# Designing a minibinder for a Planctomycetota response regulator

The target is a response regulator from Planctomycetota, possibly a single domain of it.

Target sequence: MHEPLHKILLIEPEARVVEMMIEALTREFAAQITCLSHGAEALDVELLEPHDLVVATMDPPDLEGAELAEHLASISRRPVIVTARDLNVEETLRLLRAGVREVLLKPFPIAGLVETARRALEAHRLQREHARRHRQLRELTRRFVRERRQLNEKVELVCRDLVGAHRRLVQRVLRLEDRAETLA

Starting binder: PPYEVSRSPLSKEDRKLLSEAIIKVIKQAKEKGVDVYEALEKLRRMVLRYIKNPEALRRILKAILKS

Computed backbone of the complex, before any changes:
């Protein structure tokens, strides 16, 4: 059984929560986990090495959490799961506008984390497969159009040559008819 | 260890500059109606080109922040 190694980025300042998340995720997934305590580091890390899943706190010590989530969503088309102690209505709306659909309220159960991560990773996999097939279809369409154009160009060249040969033949026939008339 | 802490070749100061540049690029792209993902991909490629020359990268990042 060959499971792909999932690259998962965690942004969580509390060591106990980090340890719980790592244990839960590595038990359920073949995962390479990068863990950060600060939001600013997450932006450059995700820019340079995109992950399959990002789990980000609303409470980083160095950035406002909704801003962190918004920026991460802008950097990557990968799913972002947000963890929070609580969310007010304004924060919830900011997350929705940024495209964040998965939120875990602390304290969250291990099963909740795993199920949310599974859902996010599967959605990402399906998006990647759809994008791959769409690119393949576009490439095939471009190749078909190009080949048809090349064929039409070849047909035009052959037709031009045939018209020229026909014209020369007609001119020869007309000269023979002229000679036949003068003999007559 | 059961997890890997980020091992960026950039100094802490340079990573802060990059993070600020990322935020600025996102803002500028949104203001100009430019595709944010394309703008960030240009930034990513530029950073990777100069990753082994921190002084050049720092100058470029500071120029982005001043633009």
């Amino acid at each position: 059984m060959h499971e792909p190694l999932h690259k998962i980025l965690l942004i969580e300042p509390e060591a106990r929560v980090v340890e719980m998340m790592i244990e839960a995720l590595t038990r359920e997934f073949a995962a390479q986990i990068t863990c950060l305590s600060h939001g600013a580091e997450a932006l450059d890390v995700e820019l340079l090495e995109p992950h399959d899943l990002v789990v980000a706190t609303m409470d980083p010590p160095d950035l406002e959490g909704a801003e962190l989530a918004e920026h991460l969503a802008s950097i990557s088309r990968r799913p972002v799961i947000v963890t929070a102690r609580d969310l007010n209505v304004e924060e919830t709306l900011r997350l929705l506008r940024a495209g964040v659909r998965e939120v875990l309220l602390k304290p969250f159960p291990i099963a909740g984390l795993v199920e949310t991560a599974r859902r996010a990773l599967e959605a990402h996999r399906l998006q990647r497969e759809h994008a791959r097939r769409h690119r393949q279809l576009r490439e095939l369409t471009r190749r078909f159009v190009r080949e048809r154009r090349q064929l039409n160009e070849k047909v035009e060249l052959v037709c031009r040559d045939l018209v020229g040969a026909h014209r020369r033949l007609v001119q020869r026939v007309l000269r023979l008819e002229d000679r036949a008339e003068t003999l007559a | 260890p059961p997890y890997e802490v980020s091992r960026s070749p950039l100094s802490k100061e340079d990573r802060k500059l990059l993070s600020e540049a990322i935020i600025k690029v996102i803002k500028q792209a949104k203001e100009k109606g430019v595709d944010v993902y394309e703008a960030l991909e240009k930034l990513r490629r530029m950073v990777l080109r100069y990753i082994k020359n921190p002084e050049a990268l720092r100058r470029i990042l500071k120029a982005i922040l001043k633009s």

Every structure and every effect on binding described here comes from computation, not from experiment.

## Variant 1

Q: The starting binder is the first template, meaning the best design so far. How does it respond to R15→N/I26→Q in its first helix?

A: The ranking is essentially unchanged, so the template stays. Binder R15 forms a salt bridge with target E41 and leans on D44, whereas N15 gives up the bridge and hydrogen-bonds to D44. Binder Q26 lies against target H71 and S74, as I26 does, and adds hydrogen bonding to H71. The new polar contacts may offset the losses, which include binder S19's hydrogen bond to the target A40 backbone.

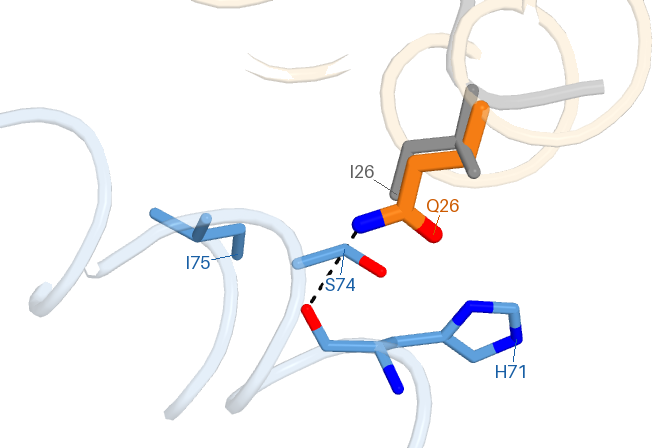
Binder I26→Q beside target H71, S74 and I75, with the old side chain gray, the new one orange and target residues blue. Here and below, any dashes link polar atoms that lie close in one sampled model; a bond that most other predictions lack is treated as absent in the text.

## Variant 2

Q: What follows from E4→S/R44→Q, in the binder's N-terminal loop and second helix?

A: The pair is predicted to impair binding and is dropped. In the template, binder E4 pairs backbone to backbone with target strand residue I33, and binder R44 rests on target L47. Shorter side chains might support these contacts less well, but the variant has no reliable pose to check.

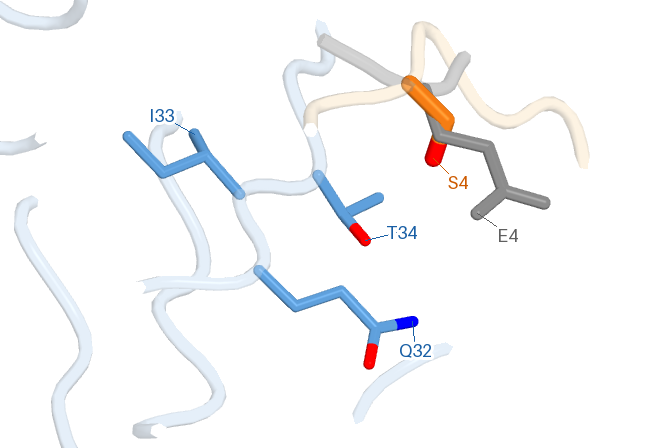
Binder E4→S with target Q32, I33 and T34.

## Variant 3

Q: How does R15→M/R44→Y, replacing arginines in the binder's first and second helices, compare?

A: It underperforms in silico, and its placement on the target is uncertain. Uncharged M15 cannot bridge to target E41 or offer the hydrogen bond that N15 makes to D44. Binder Y44 puts a rigid ring where a flexible chain meets target L47. Either could be the cost, and neither is kept.

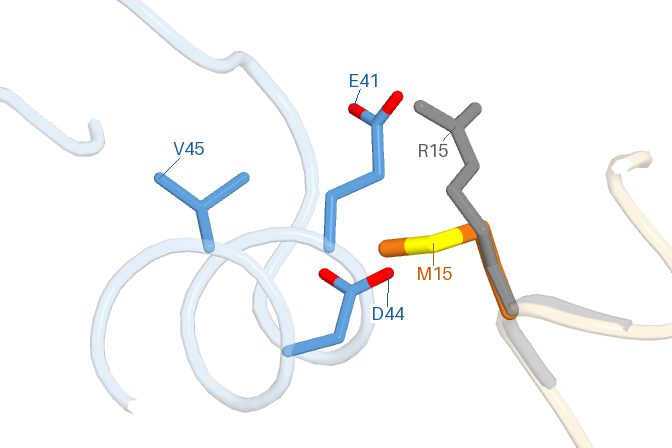
Binder R15→M, laid onto the template's pose, with target E41, D44 and V45.

## Variant 4

Q: What is the effect of P2→V/K30→I, in the binder's N-terminal loop and first helix?

A: This variant ranks lower and is set aside. In the template, binder P2 only grazes target I22, and binder K30 has no lasting partner. No dependable pose emerges for the variant, and such sparse contacts do not explain the decline.

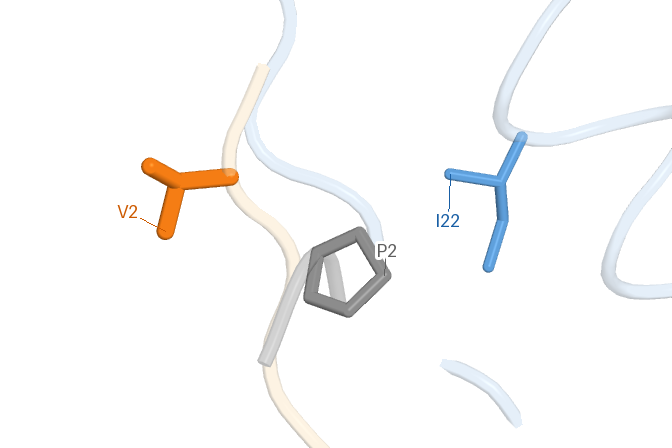
Binder P2→V near target I22.

## Variant 5

Q: How does V36→T, in the binder's second helix, fare?

A: It outperforms the template in silico and replaces it. Threonine keeps valine's branched shape while adding a hydroxyl, which may suit the polar neighborhood of target S74. Both residues merely brush S74, however, so local contacts do not account for the gain. Elsewhere, binder P2 settles against target I22.

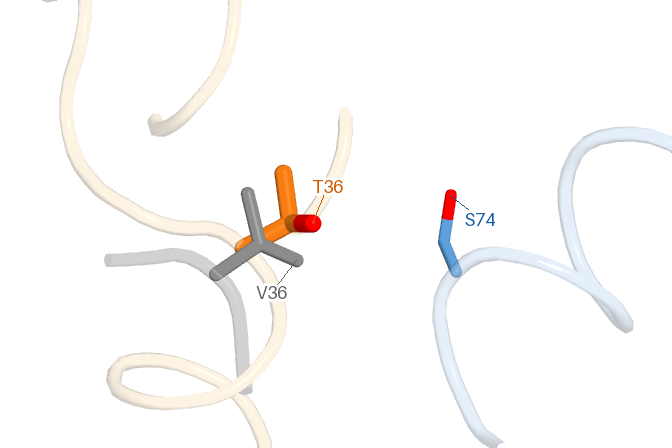
Binder V36→T near target S74.

## Variant 6

Q: What happens with E4→N/S19→W/Y37→W, spread over the binder's N-terminal loop and first two helices?

A: The combination is expected to hurt binding, so it is discarded. In the template, binder E4 hydrogen-bonds to target Q32 and I33, binder S19 to the target A40 backbone, and binder Y37 lies on target R77. Tryptophan may be too bulky for the close approach at position 19, but with simultaneous mutations and no trustworthy pose, that remains a guess.

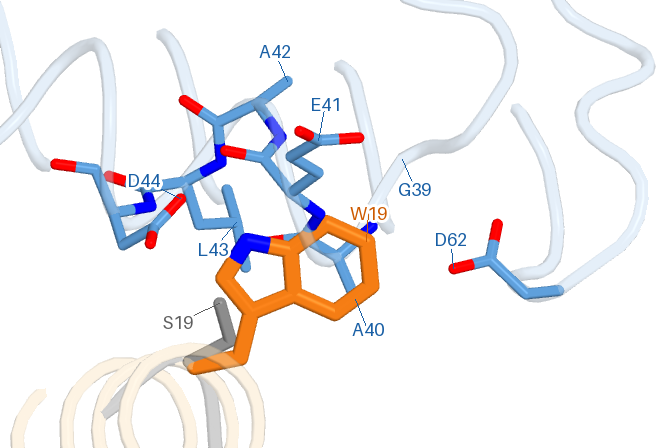
Binder S19→W, laid onto the template's pose, with target G39 through D44 and D62.

## Variant 7

Q: Where does P2→E/R15→K/Y37→H, touching the same segments of the binder, land?

A: It ranks about level with the template, which is retained. Binder E2 loses proline's contact with target I22. Binder K15 keeps the salt bridge to target E41, but not those contacts that arginine makes with D44. Binder H37 stays on target R77 and adds packing and a hydrogen bond to S74 through that residue's backbone. Gains and losses may cancel.

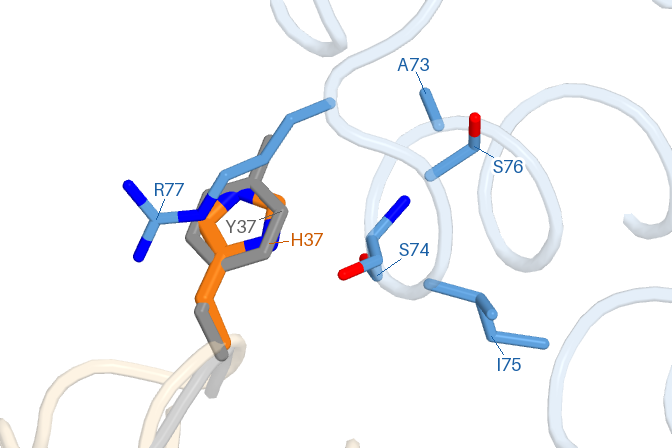
Binder Y37→H with target A73 through R77.

## Variant 8

Q: How does the binder's first helix take L18→Y/K30→N?

A: The variant is predicted to bind more weakly and is not carried forward. In the template, binder L18 fits against target D44 and L48, while binder K30 hardly reaches target S74. A larger, more polar ring at position 18 could disturb that fit, though the pose is too uncertain to tell.

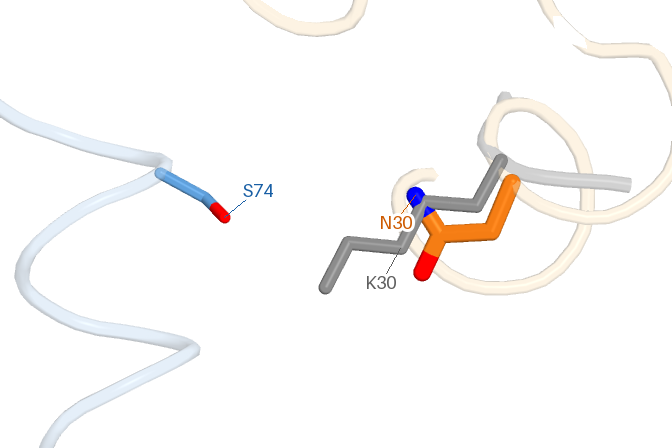
Binder K30→N, laid onto the template's pose, near target S74.

## Variant 9

Q: What comes of Y37→H/Y50→D, both in the binder's second helix?

A: The pair is predicted to improve binding and joins T36 in the new template. Binder H37 keeps tyrosine's contact with target R77, packs against S74 and hydrogen-bonds to its backbone. A compact polar ring plausibly suits this spot, where a target helix gives way to a loop. Binder position 50 has no stable target contact before or after, but H37 has not been tested alone, so the credit stays with the pair.

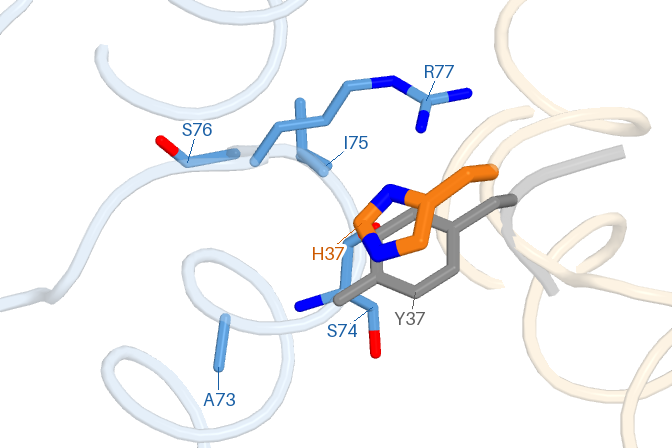
Binder Y37→H alongside target A73 through R77.

## Variant 10

Q: What does E4→L do in the binder's N-terminal loop?

A: It makes no clear difference to the ranking, and the template stands. Binder L4 swaps glutamate's hydrogen bond to target Q32 for packing against it. Backbone pairing with target I33 and C35 persists, which suggests that the main chain does much of the work here.

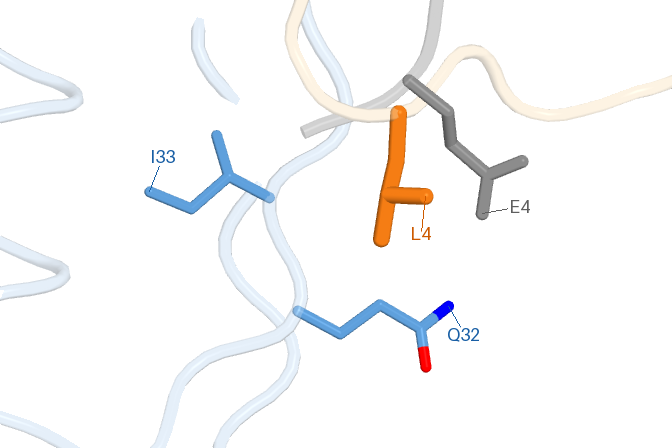
Binder E4→L with target Q32 and I33.

## Variant 11

Q: And E4→L/L40→I/E41→D, combining that loop mutation with changes in the binder's second helix?

A: This variant ranks far higher and becomes the template. Binder L4 behaves as before. Binder I40 stays on target L47 and I75 but leaves S74. Binder D41 forms a salt bridge with target R77, where the longer glutamate has no regular partner.

The surrounding contacts shift too. Binder L18 reaches target L47, binder I26 reaches target I75, and binder T36 takes over the hydrogen bond to the target S74 backbone from H37. Binder V47 and L48 both leave target L48. Since E4→L alone is neutral, the gain probably involves I40, D41 or both, but they cannot be separated.

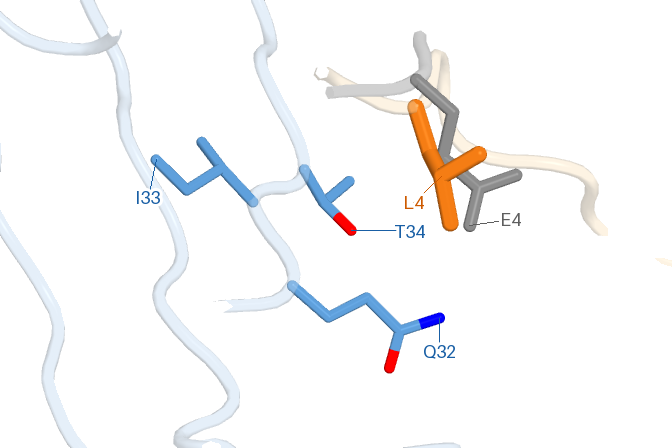
Binder E4→L with target Q32, I33 and T34.

## Variant 12

Q: How does I60→F, in the binder's third helix, perform?

A: Predicted binding holds about steady, and the mutation is not adopted. Neither side chain at binder position 60 engages the target, so the aromatic ring adds nothing to the interface. Binder L18 slips off target L48 without evident cost.

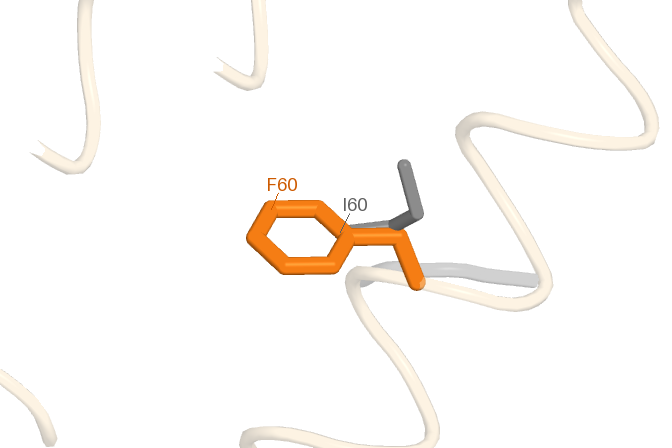
Binder I60→F, with no target residue close enough to draw.

## Variant 13

Q: What about K32→R, in the binder's first helix?

A: The result is a near tie, leaving the template in place. The positive charge is conserved, and neither residue finds a steady target partner. Binder L18 again loses target L48, suggesting that this particular contact is dispensable.

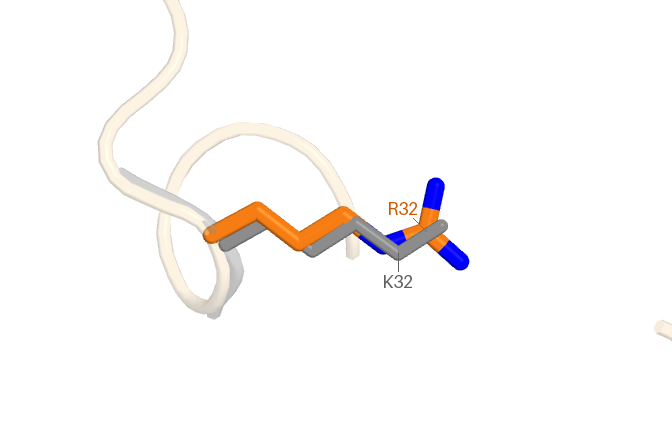
Binder K32→R, with no target residue within drawing range.

## Variant 14

Q: How does P2→K/H37→Y/D50→Y fare, altering the binder's N-terminal loop and restoring the tyrosines of its second helix?

A: It underperforms in silico and is rejected. Binder K2 stays on target I22 and adds a salt bridge to E23. Binder Y37 spreads over target S74 through R77, keeping histidine's hydrogen bond to the A73 backbone but not the one to S76. Binder Y50 stays out of contact. Meanwhile, binder L18, I22 and I26 lose target L48, D44 and I75, respectively. The larger ring may unsettle the first helix's packing, though no mutation is isolated.

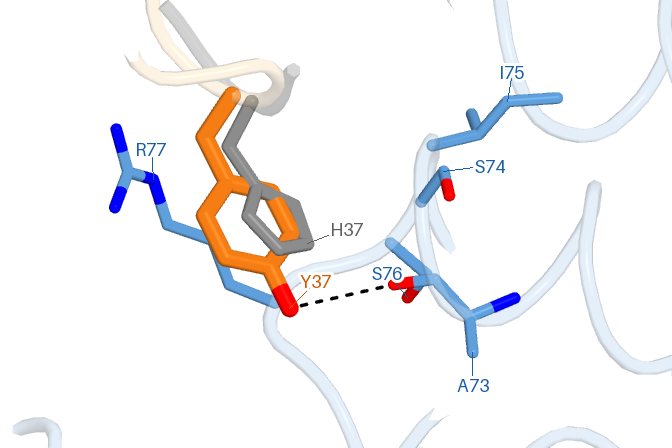
Binder H37→Y with target A73 through R77.

## Variant 15

Q: What results from L18→A, in the binder's first helix?

A: A lower ranking, so leucine stays. Binder L18 covers target D44, L47 and L48, whereas alanine scarcely reaches D44. Binder L10 moves onto target L48, but binder I40 loses target L47 and binder L4 loses target Q32. This single mutation suggests that position 18 needs enough nonpolar bulk to cover the target's leucines.

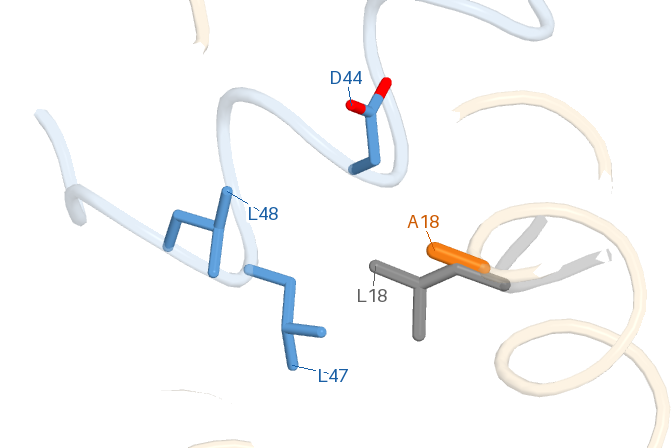
Binder L18→A with target D44, L47 and L48.

## Variant 16

Q: What is the outcome of Y3→P/R44→H, in the binder's N-terminal loop and second helix?

A: The variant is predicted to bind far more weakly and is discarded. Binder H44 preserves arginine's packing and hydrogen bond to the backbone of target L47. Binder P3, however, loses tyrosine's contacts with target I22, I33 and C35, and neighboring L4 loses both its packing on Q32 and its backbone pairing. New contacts, including a salt bridge from binder K30 to target E70, do not compensate. Proline is the likelier cause, since it removes the aromatic ring and constrains the backbone, but it is not tested alone.

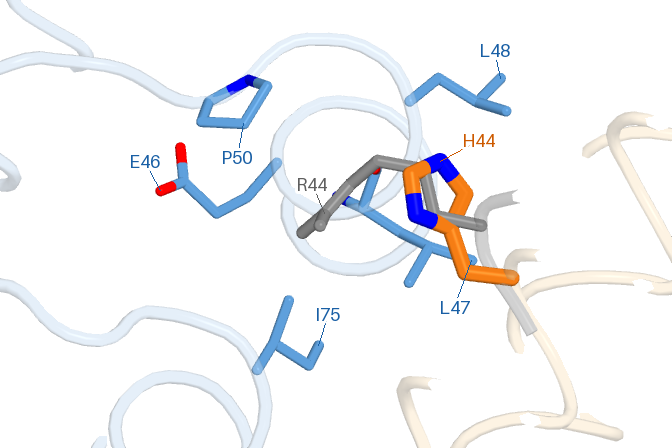
Binder R44→H with target E46, L47, L48, P50 and I75.

## What the target wants

The best design is variant 11, which carries E4→L/V36→T/Y37→H/L40→I/E41→D/Y50→D. It ranks far above the starting binder, and its interface is predicted with confidence.

Final binder: PPYLVSRSPLSKEDRKLLSEAIIKVIKQAKEKGVDTHEAIDKLRRMVLRDIKNPEALRRILKAILKS

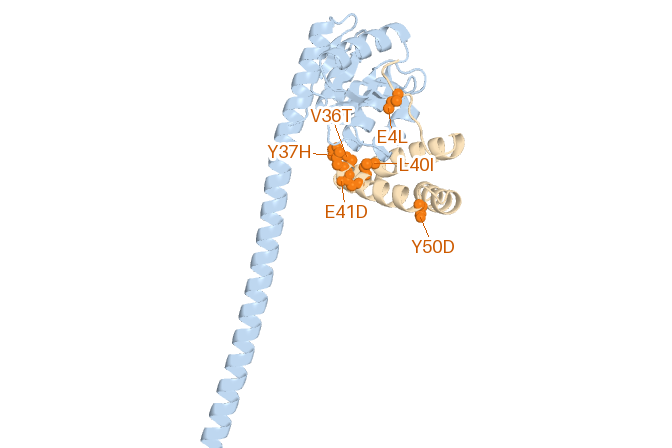
The final complex, with the target pale blue, the binder pale orange and side chains that differ from the start as orange spheres.

The predictions favor an aliphatic center, with binder L18, I22, I23, I26, I40 and L43 covering the surface around target L43, L47, L48, H71 and I75. Beside it, they favor binder Y3 lying on target I22, I33 and C35, with position 4, either glutamate or leucine, pairing its backbone with the target strand.

At the edges, the favored design uses compact polar residues: binder S19 against the target A40 backbone, T36 and H37 against the backbone of target A73, S74 and S76, and D41 opposite target R77. Binder R15 faces target E41 and D44, where lysine or asparagine also appears tolerable, and binder R44 both packs on and hydrogen-bonds to target L47.

The predictions disfavor shrinking binder L18 to alanine. Less certainly, because these mutations come in combinations, they argue against proline at binder position 3, large rings at 18 and 19, and replacing R44. The swaps at binder positions 32 and 60, away from the interface, bring no computed benefit.